# Designing a minibinder for a UPF0236 family transposase-like protein from Lactobacillus helveticus

Target sequence: MESIIADIVKIIKSENNVLAREKALMCYFFDLMGELMKLALEEVDVGLVDETKKQGYQIEKKNKRSVVTVFGEISYWRRRYVCPGRKAKYPLDQLMGYDKYKRYSVLAVKNILQVSAVSTYRNTALAVNTLSSFNISHSQVGK

Starting binder: SLIDSIDKSTKEMGKLSSFENPEEKVAYLAAKIFISRVKNNPDPSEEEKEKAILAHMLFAFFFWLNNQ

Structure prediction before any mutation:
């Protein structure tokens, strides 16, 4: 599929401003990697079926979950398992160490962008613009 | 080939990783799965090859982040 290369060429041709072009390419890349992370999670979830059944569990249903990743918020489907006398579980969530209510802070996103962009000042400008759009206070959320 | 190169690279990075980061681990496992599907198919689709390449890049991204 040439669509990824074609999408990149389209962005390069349609954006004359250097910073806007770099931001558009970064957003495209992050969206693409977010979709790939979803596919990776769902594939690994399939791979956990046999081991989980050997432990005495049965698949109850698939449930959708959202998590915040370095690429942004993604949604994925994974299996819920049940076993008489035991607590129900999501083996994929256990593998990932995801808490039910865990969210990345604005500071964590800033640190990841700084690591990704440490080599050029252009990436610094992109990070500042990105962090301005993600700046949400934990105290405001808690209220 | 490109697929053979990313397979070799994925394996080498896998030897160097502690896999303490779960995103890195999932990306590694997915890269291995998608690469294997391409290598075991005598006529892989462009989509299958693309998934393998992108999953390798995803693993490489997390590997680089965690070994700064």
């Amino acid at each position: 599929m040439e669509s990824i290369i074609a999408d990149i060429v389209k962005i390069i041709k349609s954006e004359n401003n250097v910073l806007a072009r770099e931001k558009a390419l970064m957003c495209y890349f992050f969206d693409l990697m977010g979709e790939l992370m979803k596919l990776a999670l769902e594939e690994v979830d399939v791979g956990l079926v046999d081991e989980t059944k050997k432990q005495g569990y049965q698949i109850e249903k698939k449930n959708k979950r959202s998590v915040v990743t370095v690429f942004g918020e993604i949604s994925y489907w994974r299996r819920r398992y049940v076993c008489p006398g035991r607590k129900a579980k999501y083996p994929l969530d256990q593998l990932m160490g995801y808490d039910k209510y865990k969210r990345y802070s604005v500071l964590a996103v800033k640190n990841i962008l700084q690591v990704s962009a440490v080599s050029t000042y252009r990436n610094t400008a992109l990070a500042v613009n990105t962090l301005s759009s993600f700046n949400i206070s934990h105290s405001q959320v808690g209220k | 080939s490109l697929i053979d190169s990313i397979d070799k690279s994925t394996k080498e990075m896998g030897k160097l990783s502690s896999f303490e980061n779960p995103e890195e681990k999932v990306a590694y496992l997915a890269a291995k799965i998608f690469i294997s599907r391409v290598k075991n198919n005598p006529d892989p689709s462009e989509e299958e090859k693309e998934k393998a390449i992108l999953a390798h890049m995803l693993f490489a991204f997390f590997f680089w982040l965690n070994n700064q």

All structures and binding effects described here are model predictions, not experimental findings.

## P22Y and L29E

What happens when binder P22 becomes tyrosine and L29 becomes glutamate? The variant scores below the starting design, which serves as the reference until something surpasses it. P22 lay against target M96 and L29 against target V44, but the model can no longer place the binder reliably. Bulk or charge on these nonpolar spots could be responsible.

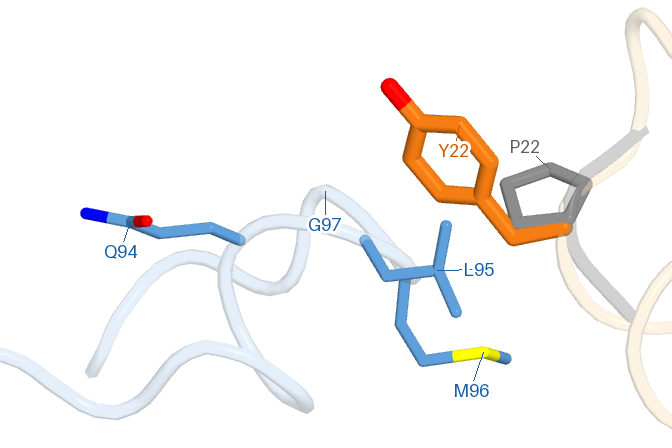
P22Y near target L95 and M96, with the variant overlaid on the earlier pose, the old side chain gray, the new one orange and target residues blue. Each close-up shows one of several predicted models, with close polar atoms joined by dashes; a bond that most other predictions lack is treated as absent in the text.

## F34W

How does tryptophan fare at position 34 in the binder's second helix? It is predicted to stabilize the complex greatly, and the variant becomes the reference. Phenylalanine reached only target E43. Tryptophan also covers target L36, L39 and A40 and hydrogen-bonds to E43, while the binder shifts and its V26 meets target V44. The indole probably suits this site because it offers both a broad nonpolar face and an NH donor.

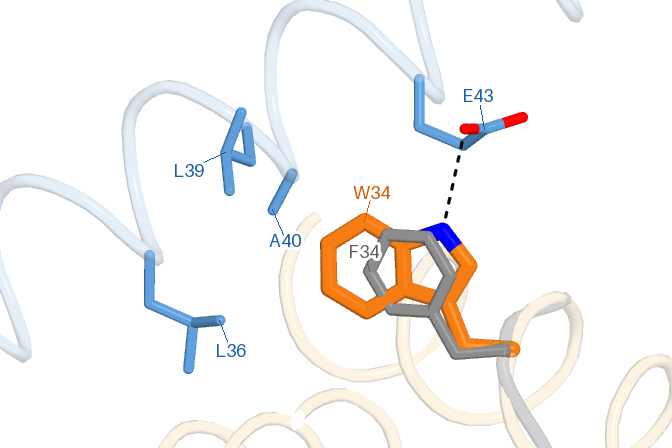
F34W with target L36, L39, A40 and E43.

## E50D

Does shortening the acid at position 50 in the third helix matter? The replacement is predicted to be tolerated, with no clear change, so E50 stays. Glutamate only grazed target I4. Aspartate rests on target M1 and hydrogen-bonds to its backbone, and binder I53 also reaches M1. Chain ends are often mobile, which may explain why these contacts add little.

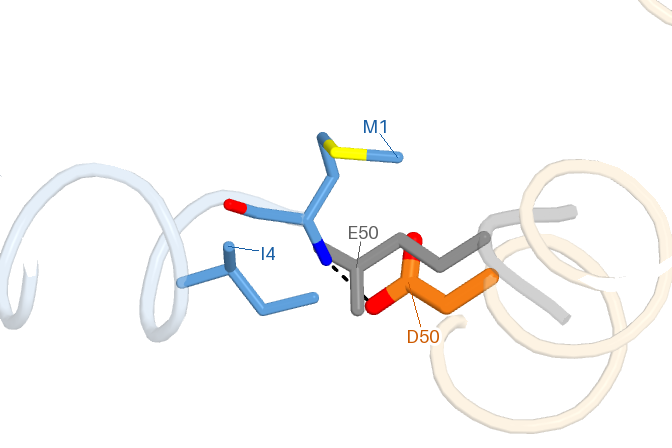
E50D with target M1 and I4.

## S9E, P22G, N41D and N66D

What comes of three new acids and a glycine? Together they are predicted to be advantageous, and all are carried forward. Binder positions 9 and 41 make no lasting contact before or after, glycine only brushes target M96 where proline rested, and position 66 loses its faint touch on target K110. Elsewhere, binder E50 and I53 engage target M1, with E50 hydrogen-bonding to its backbone. These contacts do not clearly explain the gain, and no single replacement can be credited.

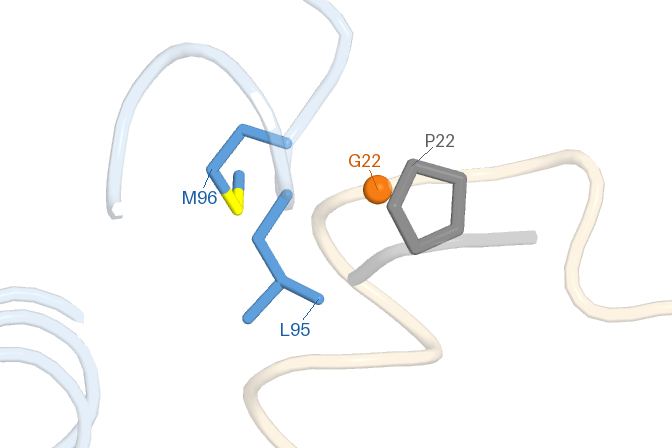
P22G with target L95 and M96.

## F61V

What does valine do in place of binder F61? The variant scores about level with the reference, which keeps F61. The ring lay across target V70 and F71, whereas valine reaches only F71. A smaller nonpolar group seems sufficient beside this target loop.

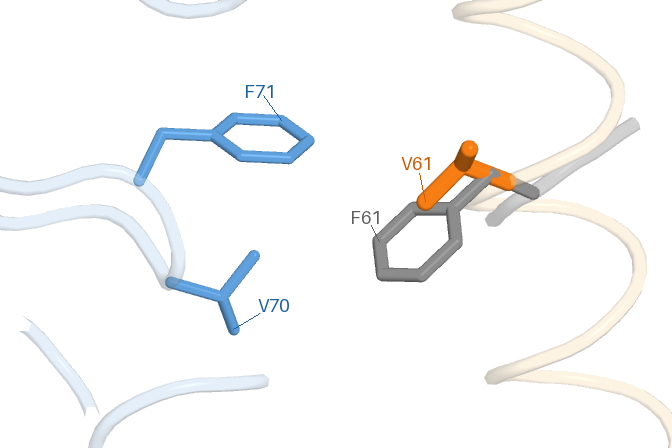
F61V with target V70 and F71.

## N21Q, I53L, F61W and L65I

How does the binder respond to this mostly conservative set? It is less likely to bind, by the model, and the reference stands. Q21, in a binder loop, newly touches target L95 and G97 and hydrogen-bonds to the Q94 backbone, while binder G22 forms a backbone hydrogen bond with L95. L53 still meets target M1, and position 65 stays out of contact. W61 keeps target F71 but loses V70, as valine did without penalty, so the contacts leave the decline unexplained.

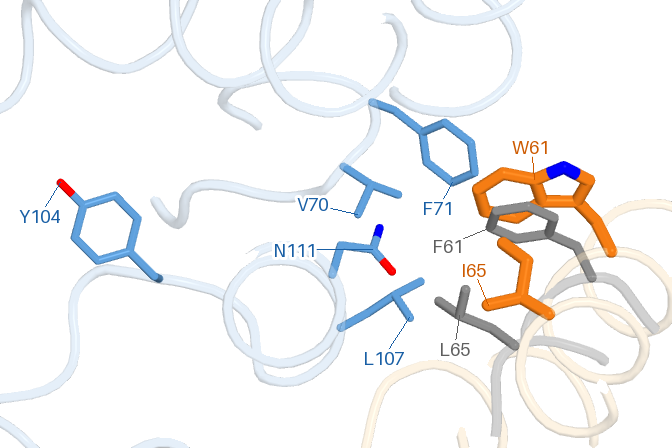
F61W and L65I with target V70, F71, L107 and N111.

## I33M, E50G, L54W and L65F

What follows from two new rings, a methionine and a glycine? The set is predicted to destabilize the complex severely and is dropped. Binder W54 spreads from target L36 onto I4, L32 and M33, binder F65 reaches target L107, and binder M33 stays against target E43. However, G50 gives up the hydrogen bond to target M1 and the contact with I4, binder I53 leaves M1, and binder W34 loses its hydrogen bond to E43. The added bulk may unseat the binder, though the cause is not isolated.

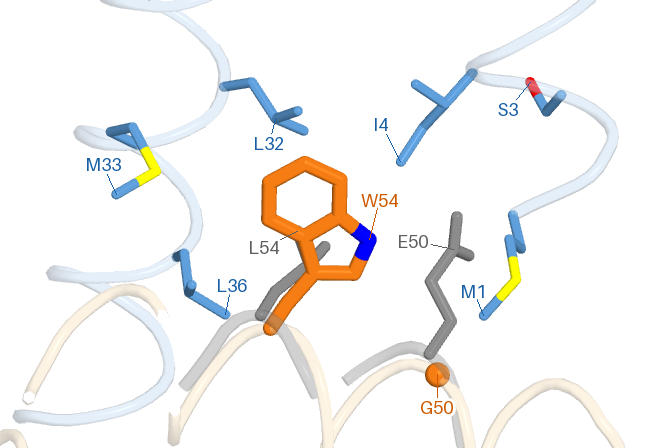
L54W and E50G with target M1, I4, L32, M33 and L36.

## L58Y

How does tyrosine do at position 58 in the third helix? It is predicted to be very damaging, so leucine stays. Leucine nestled among target L36, M37 and F71. Tyrosine keeps these neighbours and adds target M33, hydrogen-bonding to its backbone, but binder V26 loses target M37 and binder E50 loses target M1. The long, rigid ring probably pries neighbouring contacts apart, at a cost its hydrogen bond cannot repay.

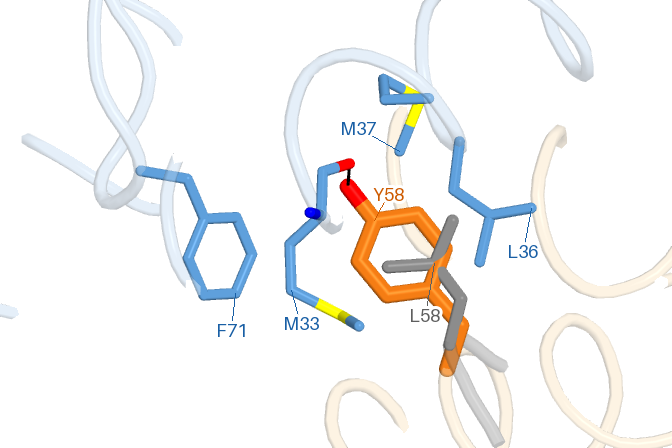
L58Y with target M33, L36, M37 and F71.

## N21D, W34F, D41S and L58M

What if binder position 34 returns to phenylalanine alongside three other replacements? The variant scores far below the reference and is set aside. F34 touches only target E43, without the hydrogen bond or the broad nonpolar coverage. Binder M58 trades target F71 for M33, and binder I53 and F61 lose target M1 and V70, respectively. D21 and the G22 backbone gain target L95, while position 41 remains unengaged. Given the earlier F34W result, losing tryptophan is probably a major cause.

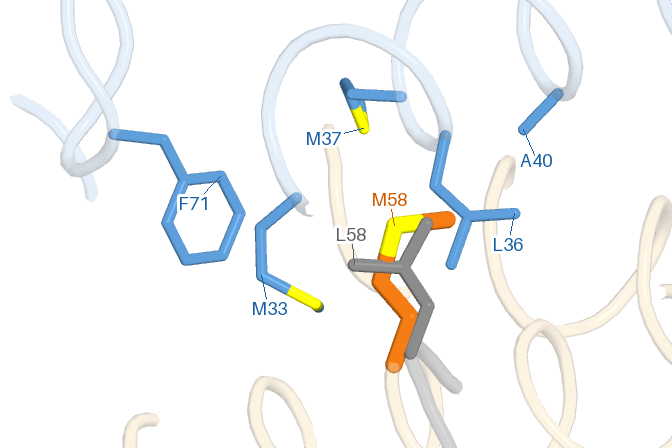
L58M with target M33, L36, M37 and F71.

## I33Y

What is the effect of tyrosine at binder position 33? It is predicted to destabilize the complex, and I33 is retained. Both side chains lean on target E43, but binder W34 now loses its hydrogen bond to that glutamate, and binder F61 loses target V70. The same bond vanished in the variant containing I33M, suggesting that compact isoleucine helps keep E43 and W34 aligned.

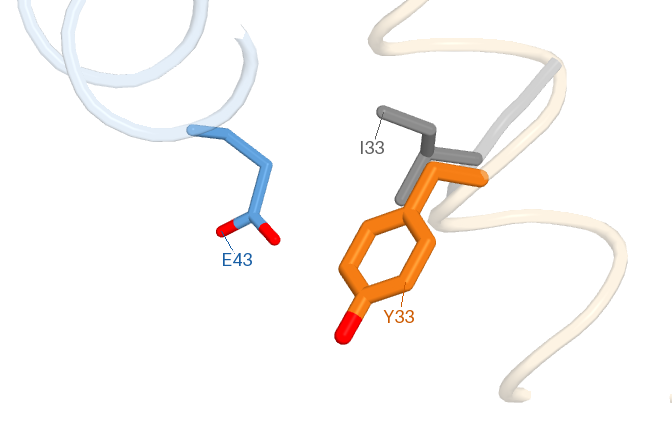
I33Y with target E43.

## G22D, L29M, R37H and F61I

How do these replacements across the second and third helices fare? The variant is much less likely to bind, by the model, and the reference is unchanged. No dependable binding geometry emerges. In the reference, binder G22 skims target M96, L29 meets target V44, F61 covers target V70 and F71, and R37 forms a salt bridge with target E43. Histidine, shorter and mostly uncharged, is unlikely to preserve that bridge, although the other replacements may share the blame.

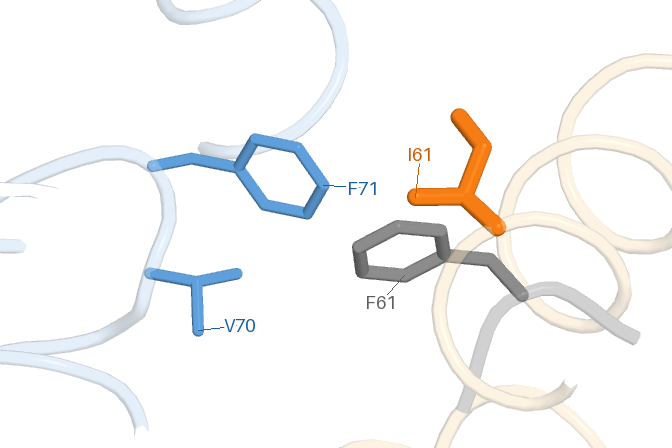
F61I with target V70 and F71.

## A30R

What happens with arginine at position 30 in the second helix? This lone replacement is predicted to be highly damaging and is discarded. Binder A30 sits directly against target A40, and with arginine the model cannot settle on a placement. Facing alanines let helices approach closely, probably leaving no room for a long, charged side chain.

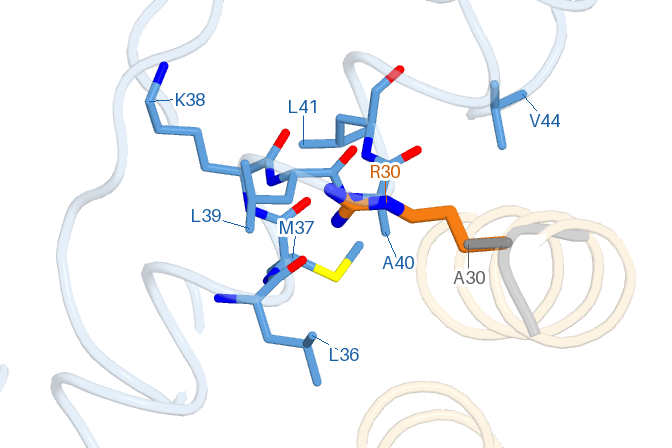
A30R near target L36, M37, A40 and V44, with the variant overlaid on the earlier pose.

## G22E, E23Y, E50I and L54F

What results from moving the binder's acids and adding rings? The variant scores far below the reference, which remains in place. Its position on the target is uncertain. Previously, binder G22 and E23 bordered target M96, E23 also met target M37, E50 held target M1 and I4, and L54 lay on target L36. Crowding at positions 22, 23 or 54 is plausible, but their effects cannot be separated.

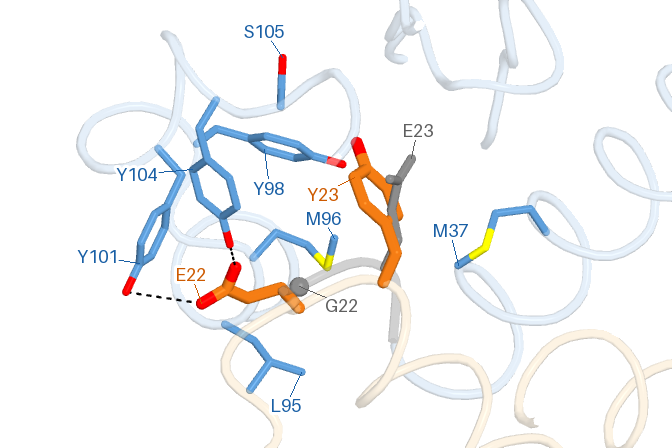
E23Y and G22E with target M37, L95, M96 and Y98.

## M57F and F62L

What about adding a ring at position 57 and removing one at 62? The pair is predicted to be advantageous and enters the reference. Binder M57 had no steady partner, whereas F57 lies against target F29 and M33. Binder L62 keeps target F71 but releases M37. Elsewhere, binder E23 gains a hydrogen bond to target Y98, and binder F61 loses target V70. The third helix may now fit the nonpolar surface better, though neither replacement is tested alone.

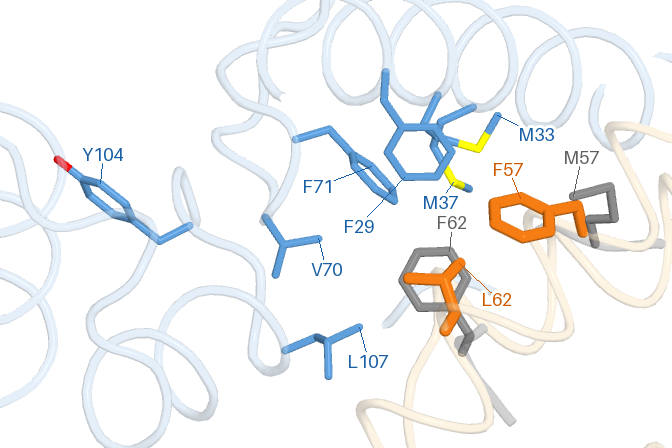
F62L and M57F with target F29, M33, M37 and F71.

## E23N and L54K

How do asparagine and lysine perform at these binder positions? They are predicted to destabilize the complex strongly and are not kept. N23 still touches target M37 and M96 but lacks glutamate's hydrogen bonds to target Y98 and S105. K54 brings a charge among target I4, L32 and L36. Binder K25 loses its hydrogen bond to target L95, W34 leaves target L36, and E50 leaves target I4. New contacts from binder E50 to target S3 and binder F61 to target F29 do not compensate. Lost hydrogen bonds and a charge in oily surroundings could both contribute.

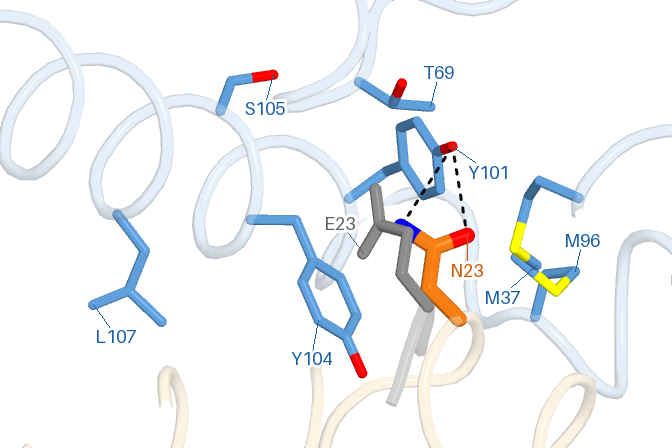
E23N with target M37, M96 and S105.

## F57M and D66V

What if methionine returns to binder position 57 and valine takes position 66? The pair is predicted to be tolerated, scoring about level with the reference, and is not adopted. M57 gives up target F29 and M33. V66 merely grazes target L107, whereas D66 made a backbone hydrogen bond to target K110, and binder L54 picks up target L32. F57 thus appears dispensable here, hinting that F62L mattered in the earlier gain, unless D66V masks a loss.

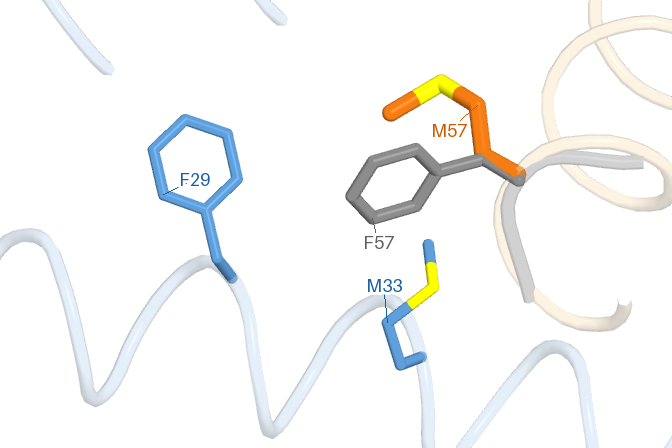
F57M with target F29 and M33.

## N21V, G22W, V26F and I33H

How does the binder take three new rings and a valine? It is far less likely to bind, by the model, so the reference holds. No trustworthy arrangement is found. In the reference, binder N21 touches target L107, G22 is near target M96, I33 meets target E43, and V26 is enclosed by target M37, A40, L41, V44 and M96. Phenylalanine may overfill that pocket, though the other replacements could also interfere.

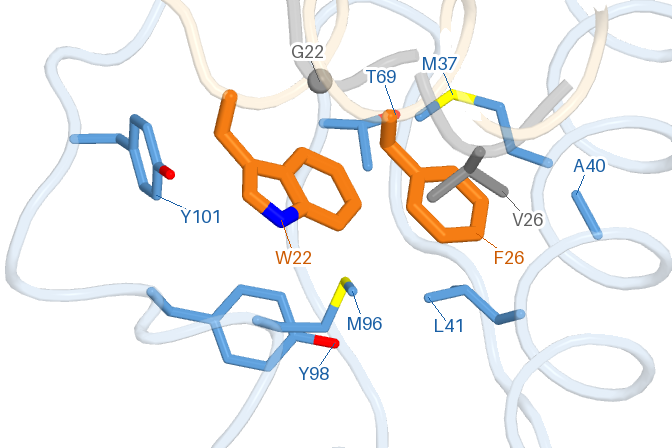
V26F and G22W with target M37, A40, L41 and M96.

## What this target wants from a binder

The best design carries S9E, P22G, F34W, N41D, M57F, F62L and N66D. It scores far above the start, and its interface is modelled with confidence.

Final binder: SLIDSIDKETKEMGKLSSFENGEEKVAYLAAKIWISRVKNDPDPSEEEKEKAILAHFLFAFLFWLDNQ

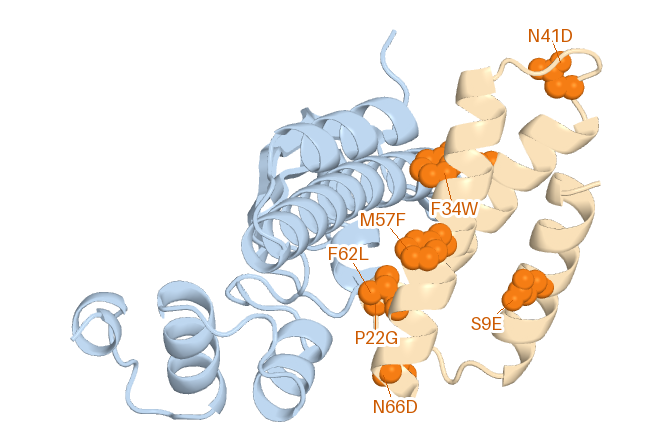
The final complex, with the target pale blue, the binder pale orange and side chains that differ from the start as orange spheres.

The predictions favor two binder helices covering the nonpolar surface around target L36, M37, A40 and F71. The clearest gain is binder W34, which combines nonpolar coverage with a hydrogen bond to target E43, supported by binder I33 and the R37 salt bridge. They also favor a small side chain at binder position 30 and leucine at 58. Binder position 61 accepts phenylalanine or valine.

Evidence from combined replacements is less certain. It favors glycine at binder position 22, valine at 26, leucines at 29, 54 and 62, and E23 within reach of target Y98 and S105.

The predictions argue against bulk at binder positions 30, 33 and 58, and more tentatively against large or charged groups at 22 and 54. Extra contacts alone are a poor guide, especially when they displace existing ones.